# Nanobody substitutions against a START-like domain-containing protein

The target is a START-like domain-containing protein from a Bacteroidota bacterium.

Target sequence: MVERVKLDLEFVIKSSPTILFQYLSTPSGLVEWFCDDVNIKGSKSYIFFWDGEENPAELVKKVNGKLVKFKLLNNPAEEYFQFEVTKDELTGDIGLLITDFVDADEVEDMNMIWESQVSDLRHALGLA

Starting nanobody, numbered sequentially along its chain: QVQLAETGGGLVQPGGARTLSCAASESLSSFQFMGWYRQAPGKPRELVAEINKSGYTSYGDSLKGRFTISRDNAANTVNLQMNNLAPEDTALYYCNALRRSGGLVYVYWGQGTQVTVSS

The two are predicted to dock like this:
Amino acid sequence: MVERVKLDLEFVIKSSPTILFQYLSTPSGLVEWFCDDVNIKGSKSYIFFWDGEENPAELVKKVNGKLVKFKLLNNPAEEYFQFEVTKDELTGDIGLLITDFVDADEVEDMNMIWESQVSDLRHALGLA
Amino acid sequence: QVQLAETGGGLVQPGGARTLSCAASESLSSFQFMGWYRQAPGKPRELVAEINKSGYTSYGDSLKGRFTISRDNAANTVNLQMNNLAPEDTALYYCNALRRSGGLVYVYWGQGTQVTVSS
């Protein structure tokens, strides 16, 4: 049995919090960096697509301008992924805190994937 | 099954140049990230260069300026241009690619191509 571990990754995103949150929380924003496609059925039922594969999910929590949390329905019930807009009190930098759960032996690989996807997010926001 | 095939290795003189090419069996757009690694005898595998889906690149320490990674979408290849080669660059060079599907990560490696720098 492979151990599941929690990941917390923090990235500086030099964008307004409002614009950043749109890319974290809307279908048109998410498809620019996070997934290939996303469909919403009702208010909380999502289907994320990577490489043509359906990944049903539920929106568990949304705090406008701050946080969005999803559960992938095929994952253990206690697991989730979450995007949170942060602001550094000392520098004023706007950040993105990503929370995810992965197999312990895939931590480095998933870190590389998130870093690559966040690079795409920066590009979509017009940040070079 | 995704396949990666490296070409371009061989014997090269110190100070010389060489381009390695990695051909993928499917579109490069399906990968979040592709890269080149190398392994010299008795040493761990180390990053040489990487390029993400949007074209952003990263390099191993001290390799930027001598080595350049690029992608050719028409040829479906990721290329590594190596300049000013030295004996310490002698290694087996590997191409890799990473793809995300939901919460899963898929990692693919090529067989490697040998670059040997000798006087």

Nothing here is measured in a lab: every structure and outcome is a computer prediction.

## Mutant 1

Q: If we make Gly102→Asn in the binder's CDR3, do we lose affinity?

A: Yes, predicted affinity falls. Gly102 only grazes the target's Trp50 and Asn55, and with asparagine there the binder has no reliable pose. There may be too little room for the added side chain. The starting design remains the incumbent, the best so far.

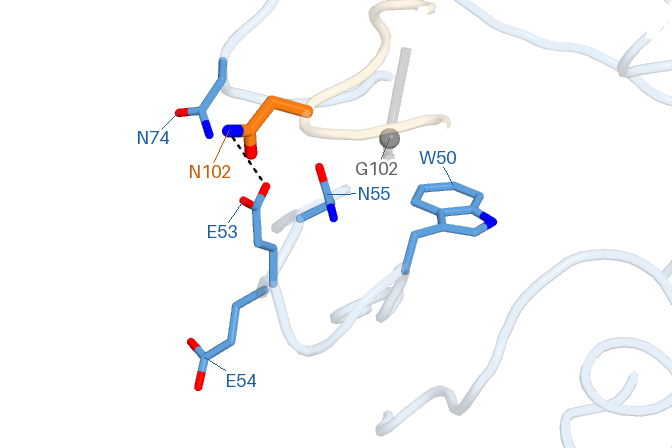
Gly102→Asn near the target's Trp50 and Asn55, with the old side chain gray, the new one orange and target residues blue. Only one of the repeated predictions is pictured each time, with dashes for its possible hydrogen bonds; some don't hold up in repeat predictions, and the text doesn't count them.

## Mutant 2

Q: I'm tempted to drop Gly103→Asn, in CDR3, from the panel. Would that mean missing a better binder?

A: No, it is predicted to bind about the same. Gly103 brushes the target's Leu72 and Met110, while asparagine finds no lasting partner. The pose shifts, and the binder's framework Pro44 meets the target's Thr18, without net benefit. Gly103 stays.

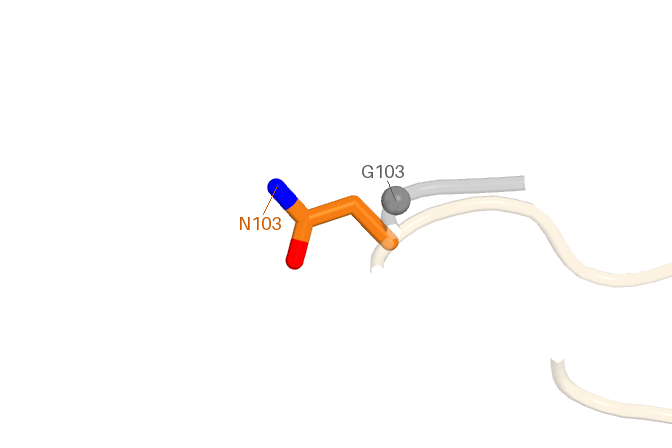
Gly103→Asn, with the old binder laid onto the new pose and no target residue near enough to draw.

## Mutant 3

Q: Is Gly102→Trp likely to be harmful to binding?

A: Yes, it is predicted to be harmful. The glycine's light touch on the target's Trp50 and Asn55 gives way to a complex that cannot be placed with confidence. Tryptophan offers a broad packing surface, but probably cannot fit here. The incumbent stands.

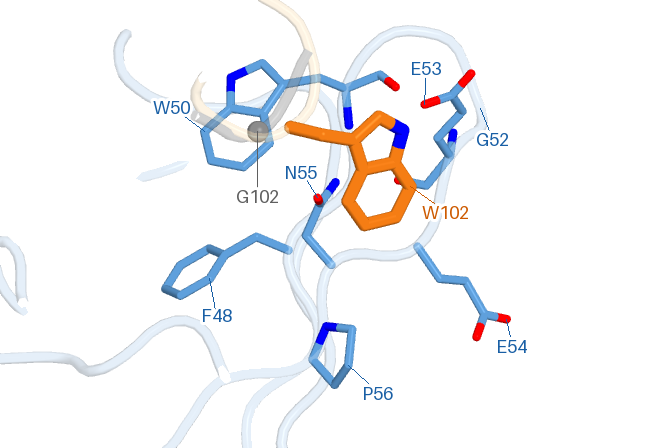
Gly102→Trp, laid onto the earlier pose beside the target's Trp50, Glu53 and Asn55.

## Mutant 4

Q: Explain what Tyr56→Asn, in CDR2, does to binding.

A: It impairs predicted binding. Tyr56 both packs against and hydrogen-bonds to the target's helical His123, and the mutant has no dependable pose. Asparagine can form hydrogen bonds too, so the tyrosine's reach and aromatic face are probably what is missed. Tyr56 stays.

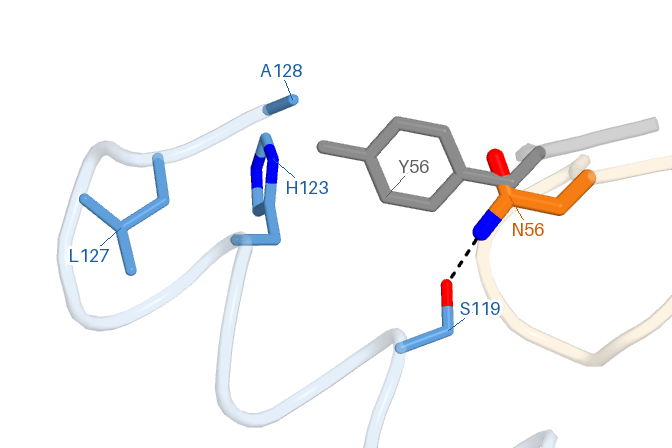
Tyr56→Asn near the target's Ser119, His123, Leu127 and Ala128.

## Mutant 5

Q: If we make Gly102→Lys, do we lose affinity?

A: Yes, computed affinity falls. Again, no convincing pose survives the loss of the glycine beside the target's Trp50 and Asn55. Lysine could in principle pair with the target's nearby Glu53. With amide, aromatic and charged side chains all faring worse, size looks like the shared problem. Gly102 stays.

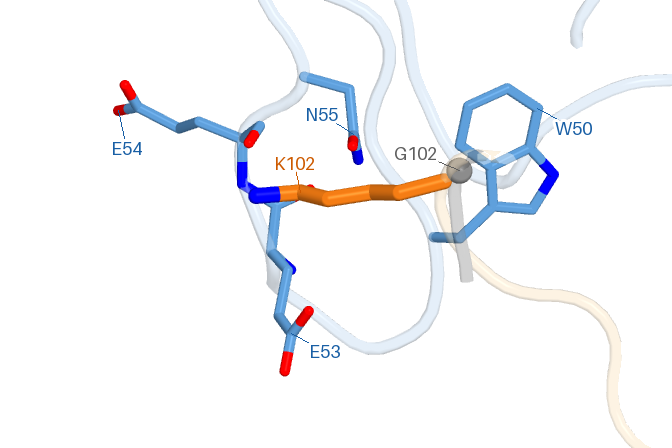
Gly102→Lys, laid onto the earlier pose beside the target's Trp50, Glu53, Glu54 and Asn55.

## Mutant 6

Q: Would dropping Ser101→Arg, in CDR3, from the panel mean missing a better binder?

A: No, drop it; predicted binding declines. Ser101 hydrogen-bonds to Glu53 on a target strand. Arginine would complement that charge, yet the mutant's placement is uncertain, which suggests it is too bulky for the spot. The incumbent is unchanged.

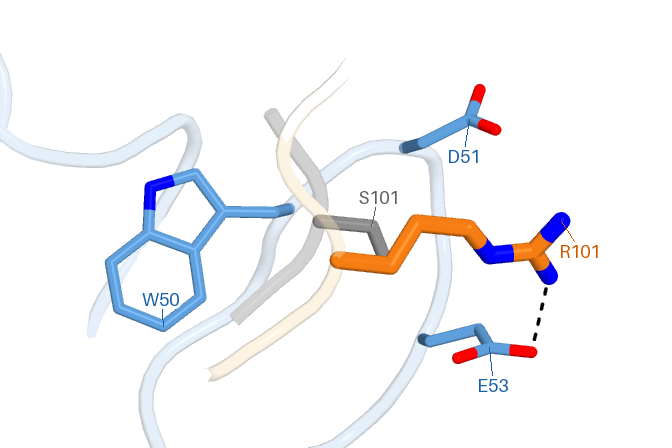
Ser101→Arg near the target's Trp50, Asp51 and Glu53.

## Mutant 7

Q: Is Asn52→Thr, in CDR2, likely to be harmful to binding?

A: No, it is predicted to be greatly beneficial. Asn52 hydrogen-bonds to the backbone of the target's Ser116, whereas threonine packs against that residue and hydrogen-bonds to the target's Asp120. Its methyl and hydroxyl groups seem well matched to these neighbors on the helix.

The pose also shifts. The binder's Ser54 now rests against Asp120, its Arg99 forms a salt bridge with the target's Glu53, and its Ser101 hydrogen-bonds to the target's Asn55. The gain may therefore be spread across the interface. This mutant becomes the incumbent.

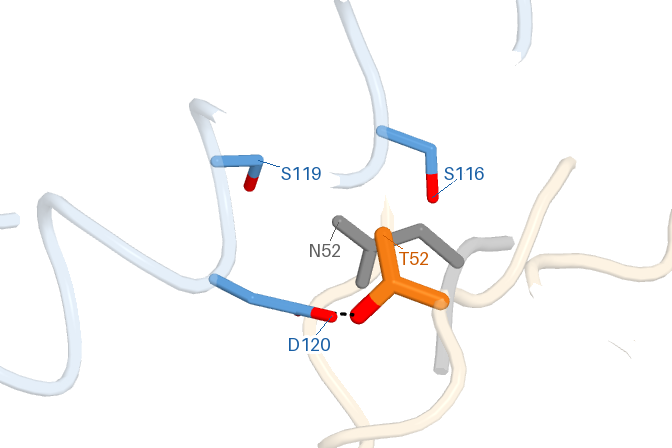
Asn52→Thr beside the target's Ser116, Ser119 and Asp120.

## Mutant 8

Q: Explain what Gln32→Arg, in CDR1, does to binding.

A: It severely impairs predicted binding. Gln32 lies against the target's Ile113 and Gln117 and makes a backbone hydrogen bond with the target's Ser116. With arginine, no trustworthy pose emerges. A longer, charged side chain probably cannot settle so close to the helix. Gln32 stays.

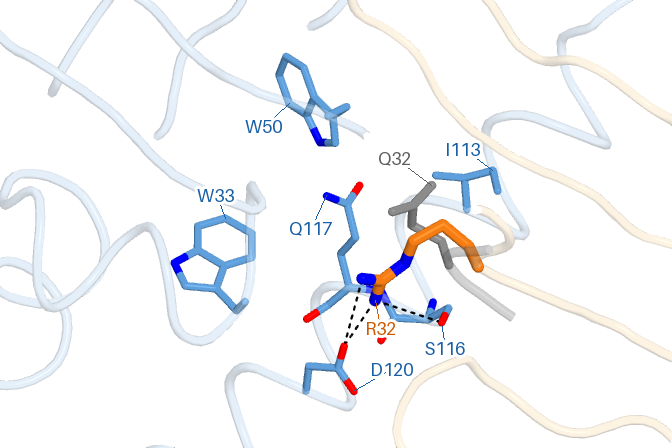
Gln32→Arg among the target's Trp50, Ile113, Ser116 and Gln117.

## Mutant 9

Q: If we make Ser54→Gly in CDR2, do we lose affinity?

A: No, we are predicted to gain it. Ser54 packs and hydrogen-bonds with the target's Asp120, and glycine keeps a hydrogen bond to it through the backbone. Removing the side chain may let the loop sit more comfortably against this acid. The new incumbent carries Thr52 and Gly54.

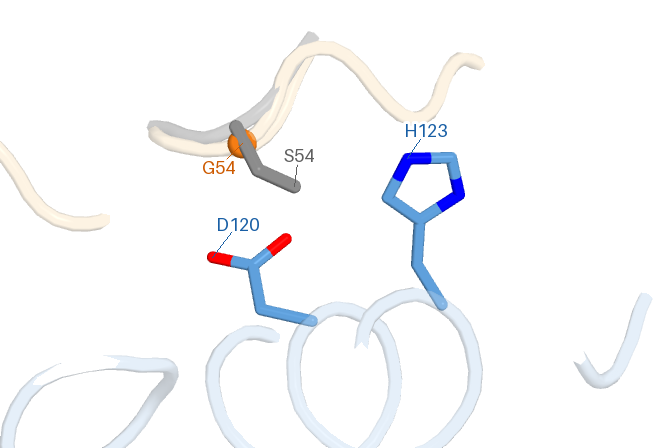
Ser54→Gly beside the target's Asp120 and His123.

## Mutant 10

Q: I'm tempted to drop Ser101→Gly from the panel. Would that mean missing a better binder?

A: No, modelled binding is about the same. Serine's hydrogen bonds to the target's Glu53 and Asn55 disappear, and glycine only skims those residues and Trp50. The binder's Arg100 also leaves the target's Met110.

New contacts may compensate: the binder's Arg99 and Val105 pack against the target's Asp51 and Ile113, respectively, and its Gly103 backbone bonds to the target's Arg4. The hydroxyl appears dispensable, but the incumbent keeps Ser101.

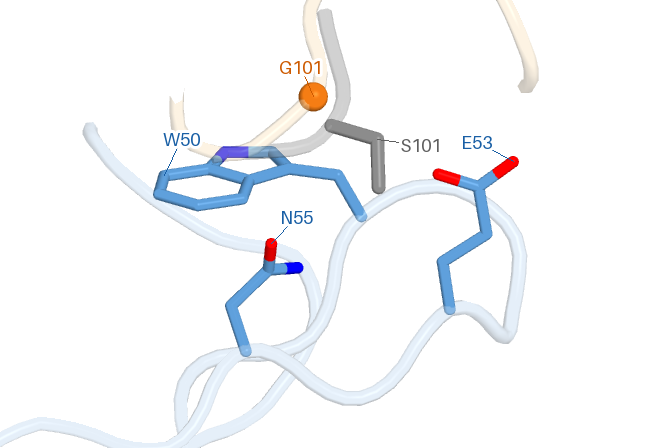
Ser101→Gly near the target's Trp50, Glu53 and Asn55.

## Mutant 11

Q: Is Gln32→Arg likely to be harmful now that the incumbent carries Gly54?

A: Yes, it is predicted to be very harmful. Glutamine makes the same contacts with the target's Ile113, Ser116 and Gln117, and arginine again leaves the pose unresolved. The CDR2 change evidently does not make room for it. Gln32 stays.

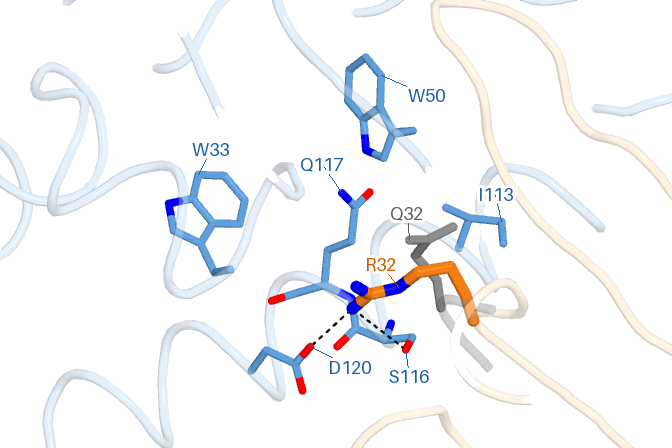
Gln32→Arg in the Gly54 design, among the target's Trp50, Ile113, Ser116 and Gln117.

## Mutant 12

Q: Explain what Ser101→Thr does to binding.

A: It impairs computed binding, although threonine keeps both hydrogen bonds, to the target's Glu53 and Asn55. The binder's Arg99 loses its salt bridge to Glu53. Its Arg100 leaves the target's Met110 and pairs with the target's Asp100, while its Val105 gains the target's Ile113.

These exchanges do not clearly explain the decline. Since glycine is tolerated and arginine is not, even an extra methyl group may crowd this position. Ser101 stays.

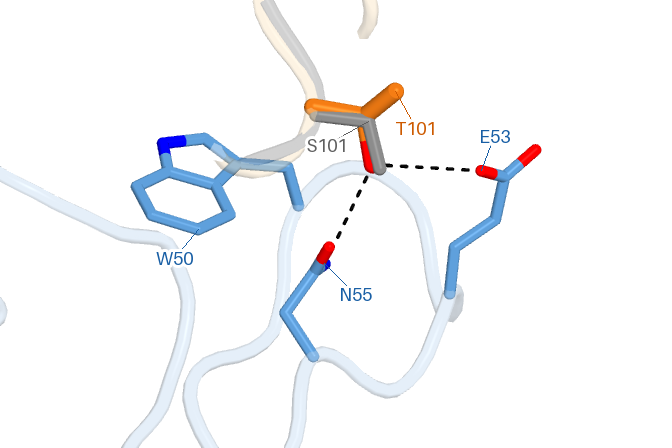
Ser101→Thr near the target's Trp50, Glu53 and Asn55.

## Mutant 13

Q: If we make Phe33→Leu in CDR1, do we lose affinity?

A: No, predicted affinity rises. Both side chains pack against the target's Met112 and Ser116, so the direct contacts do not explain the gain. A smaller aliphatic group may simply fit the helix better.

Elsewhere, the binder's Arg100 trades the target's Met110 for a salt bridge with the target's Asp100. The binder's Val105 gains the target's Ile113, and its Ser101 loses the bond to the target's Asn55. Leu33 joins Thr52 and Gly54 in the incumbent.

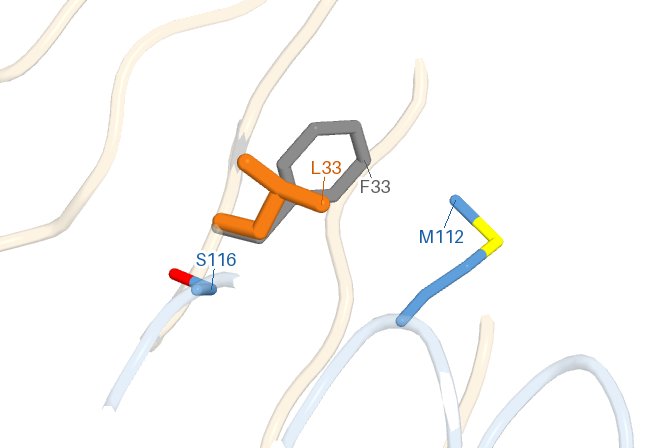
Phe33→Leu against the target's Met112 and Ser116.

## Mutant 14

Q: Would dropping Arg99→Lys, in CDR3, from the panel mean missing a better binder?

A: No, it is expected to bind about the same. Either residue forms a salt bridge with Asp51 in a target loop, so the positive charge probably matters more than its shape. The binder's Ser30 switches from hydrogen bonding to packing with that aspartate. Arg99 stays.

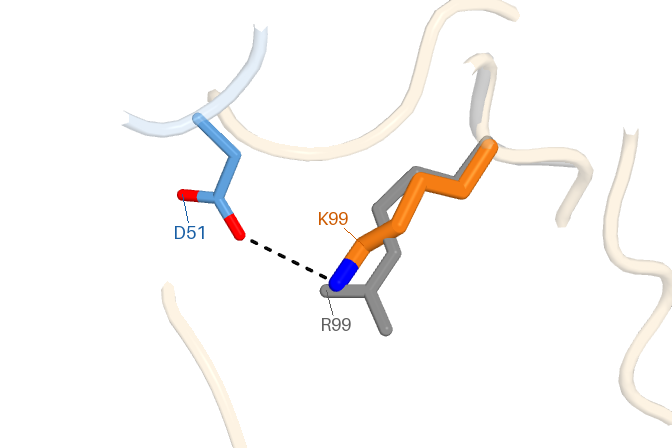
Arg99→Lys beside the target's Asp51.

## Mutant 15

Q: Is Gly102→Ala likely to be harmful to binding?

A: No, it is predicted to be neutral. Glycine makes only glancing contact with the target's Trp50, Asn55 and Leu72. Alanine packs against Asn55 and Leu72, and its backbone hydrogen-bonds to Asn55 and the target's Asn75.

The binder's Gly103 gains a backbone bond to the target's Arg4, but its Ser101 loses the bond to the target's Glu53. A methyl group apparently fits where larger groups did not in the starting design, though the added contacts bring no advantage. Gly102 stays.

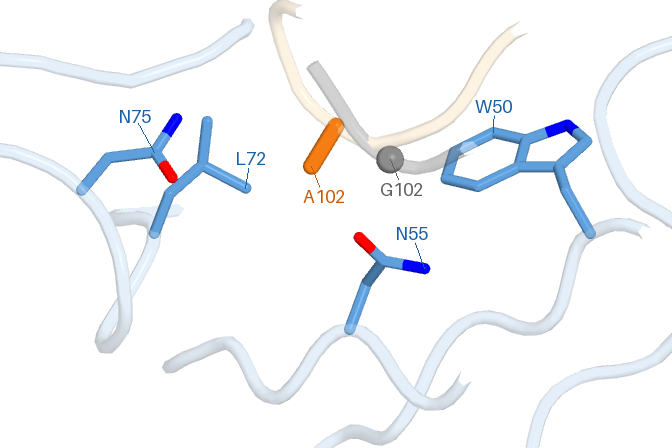
Gly102→Ala among the target's Trp50, Asn55, Leu72 and Asn75.

## Mutant 16

Q: Explain what Val107→Ser, in CDR3, does to binding.

A: It leaves predicted binding essentially unchanged. Valine rests against the target's helical Asp109, which serine hardly reaches. This contact between a nonpolar group and an acid probably contributes little. The incumbent keeps Val107.

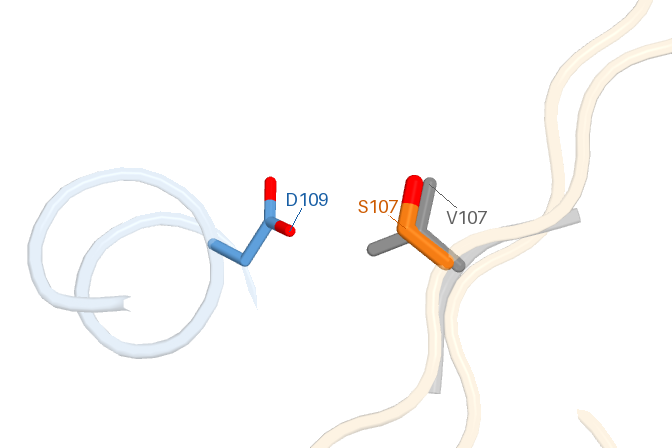
Val107→Ser beside the target's Asp109.

## Mutant 17

Q: If we make Leu33→Ile, do we lose affinity?

A: No, computed affinity is about the same. Leucine packs against the target's Met112 and Ser116, isoleucine against Ser116 alone. The binder's Gln32 loses its backbone bond with Ser116, while its Ser101 regains the bond to the target's Asn55. Either aliphatic shape seems acceptable, and Leu33 stays.

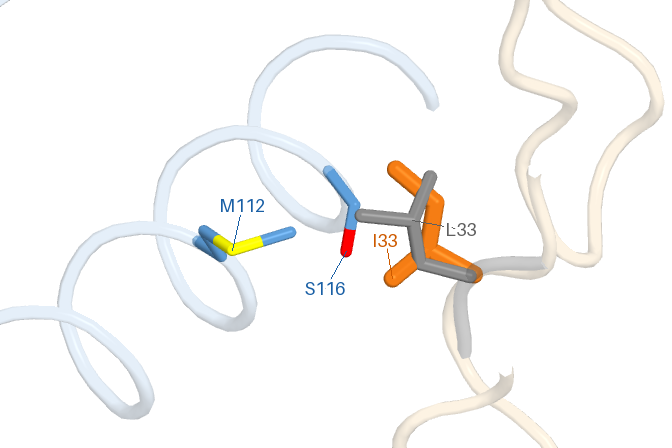
Leu33→Ile near the target's Met112 and Ser116.

## What the target wants from a binder

The best design is mutant 13, which carries Phe33→Leu, Asn52→Thr and Ser54→Gly. It has a confidently modelled interface and is predicted to bind far better than the starting nanobody.

Final sequence: QVQLAETGGGLVQPGGARTLSCAASESLSSFQLMGWYRQAPGKPRELVAEITKGGYTSYGDSLKGRFTISRDNAANTVNLQMNNLAPEDTALYYCNALRRSGGLVYVYWGQGTQVTVSS

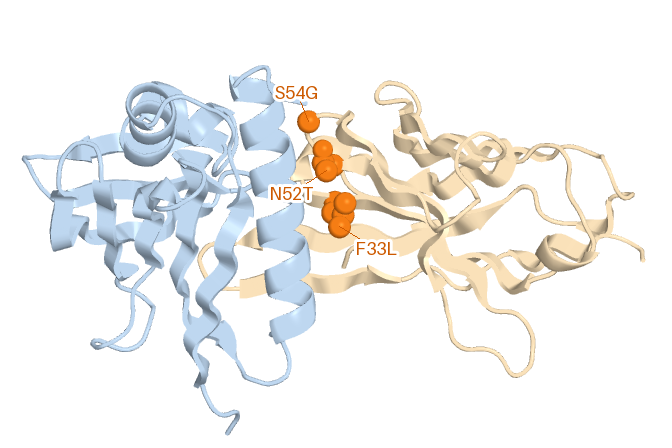
The final complex, with the target pale blue, the binder pale orange and side chains that differ from the start as orange spheres.

The predictions favor a close fit along the target's helical surface from Asp109 to His123. In CDR1, that means Gln32 against the target's Ile113 and Gln117, and leucine or isoleucine at 33 by the target's Ser116. In CDR2, they favor Thr52 and Gly54, both bonded to the target's Asp120, and the aromatic Tyr56 against the target's Ser119, His123 and Ala128.

Basic binder residues meet the target's acids: Lys53 pairs with Asp36, arginine or lysine at 99 with Asp51, and Arg100 with Asp100. Arg100 also packs against the target's Trp50, Ile113 and Trp114, while the binder's Leu98 and Val105 add nonpolar contact around Ile113. The roles of Lys53, Leu98, Arg100 and Val105 rest on modelled contacts alone, since none is substituted.

At the CDR3 tip, the predictions favor very small residues: serine or glycine at 101, and glycine or alanine at 102. Positions 103 and 107 tolerate the polar substitutions tried. The predictions argue against arginine at 32, asparagine at 56, threonine or arginine at 101, and asparagine, lysine or tryptophan at 102, even where a nearby target acid makes an added positive charge look attractive.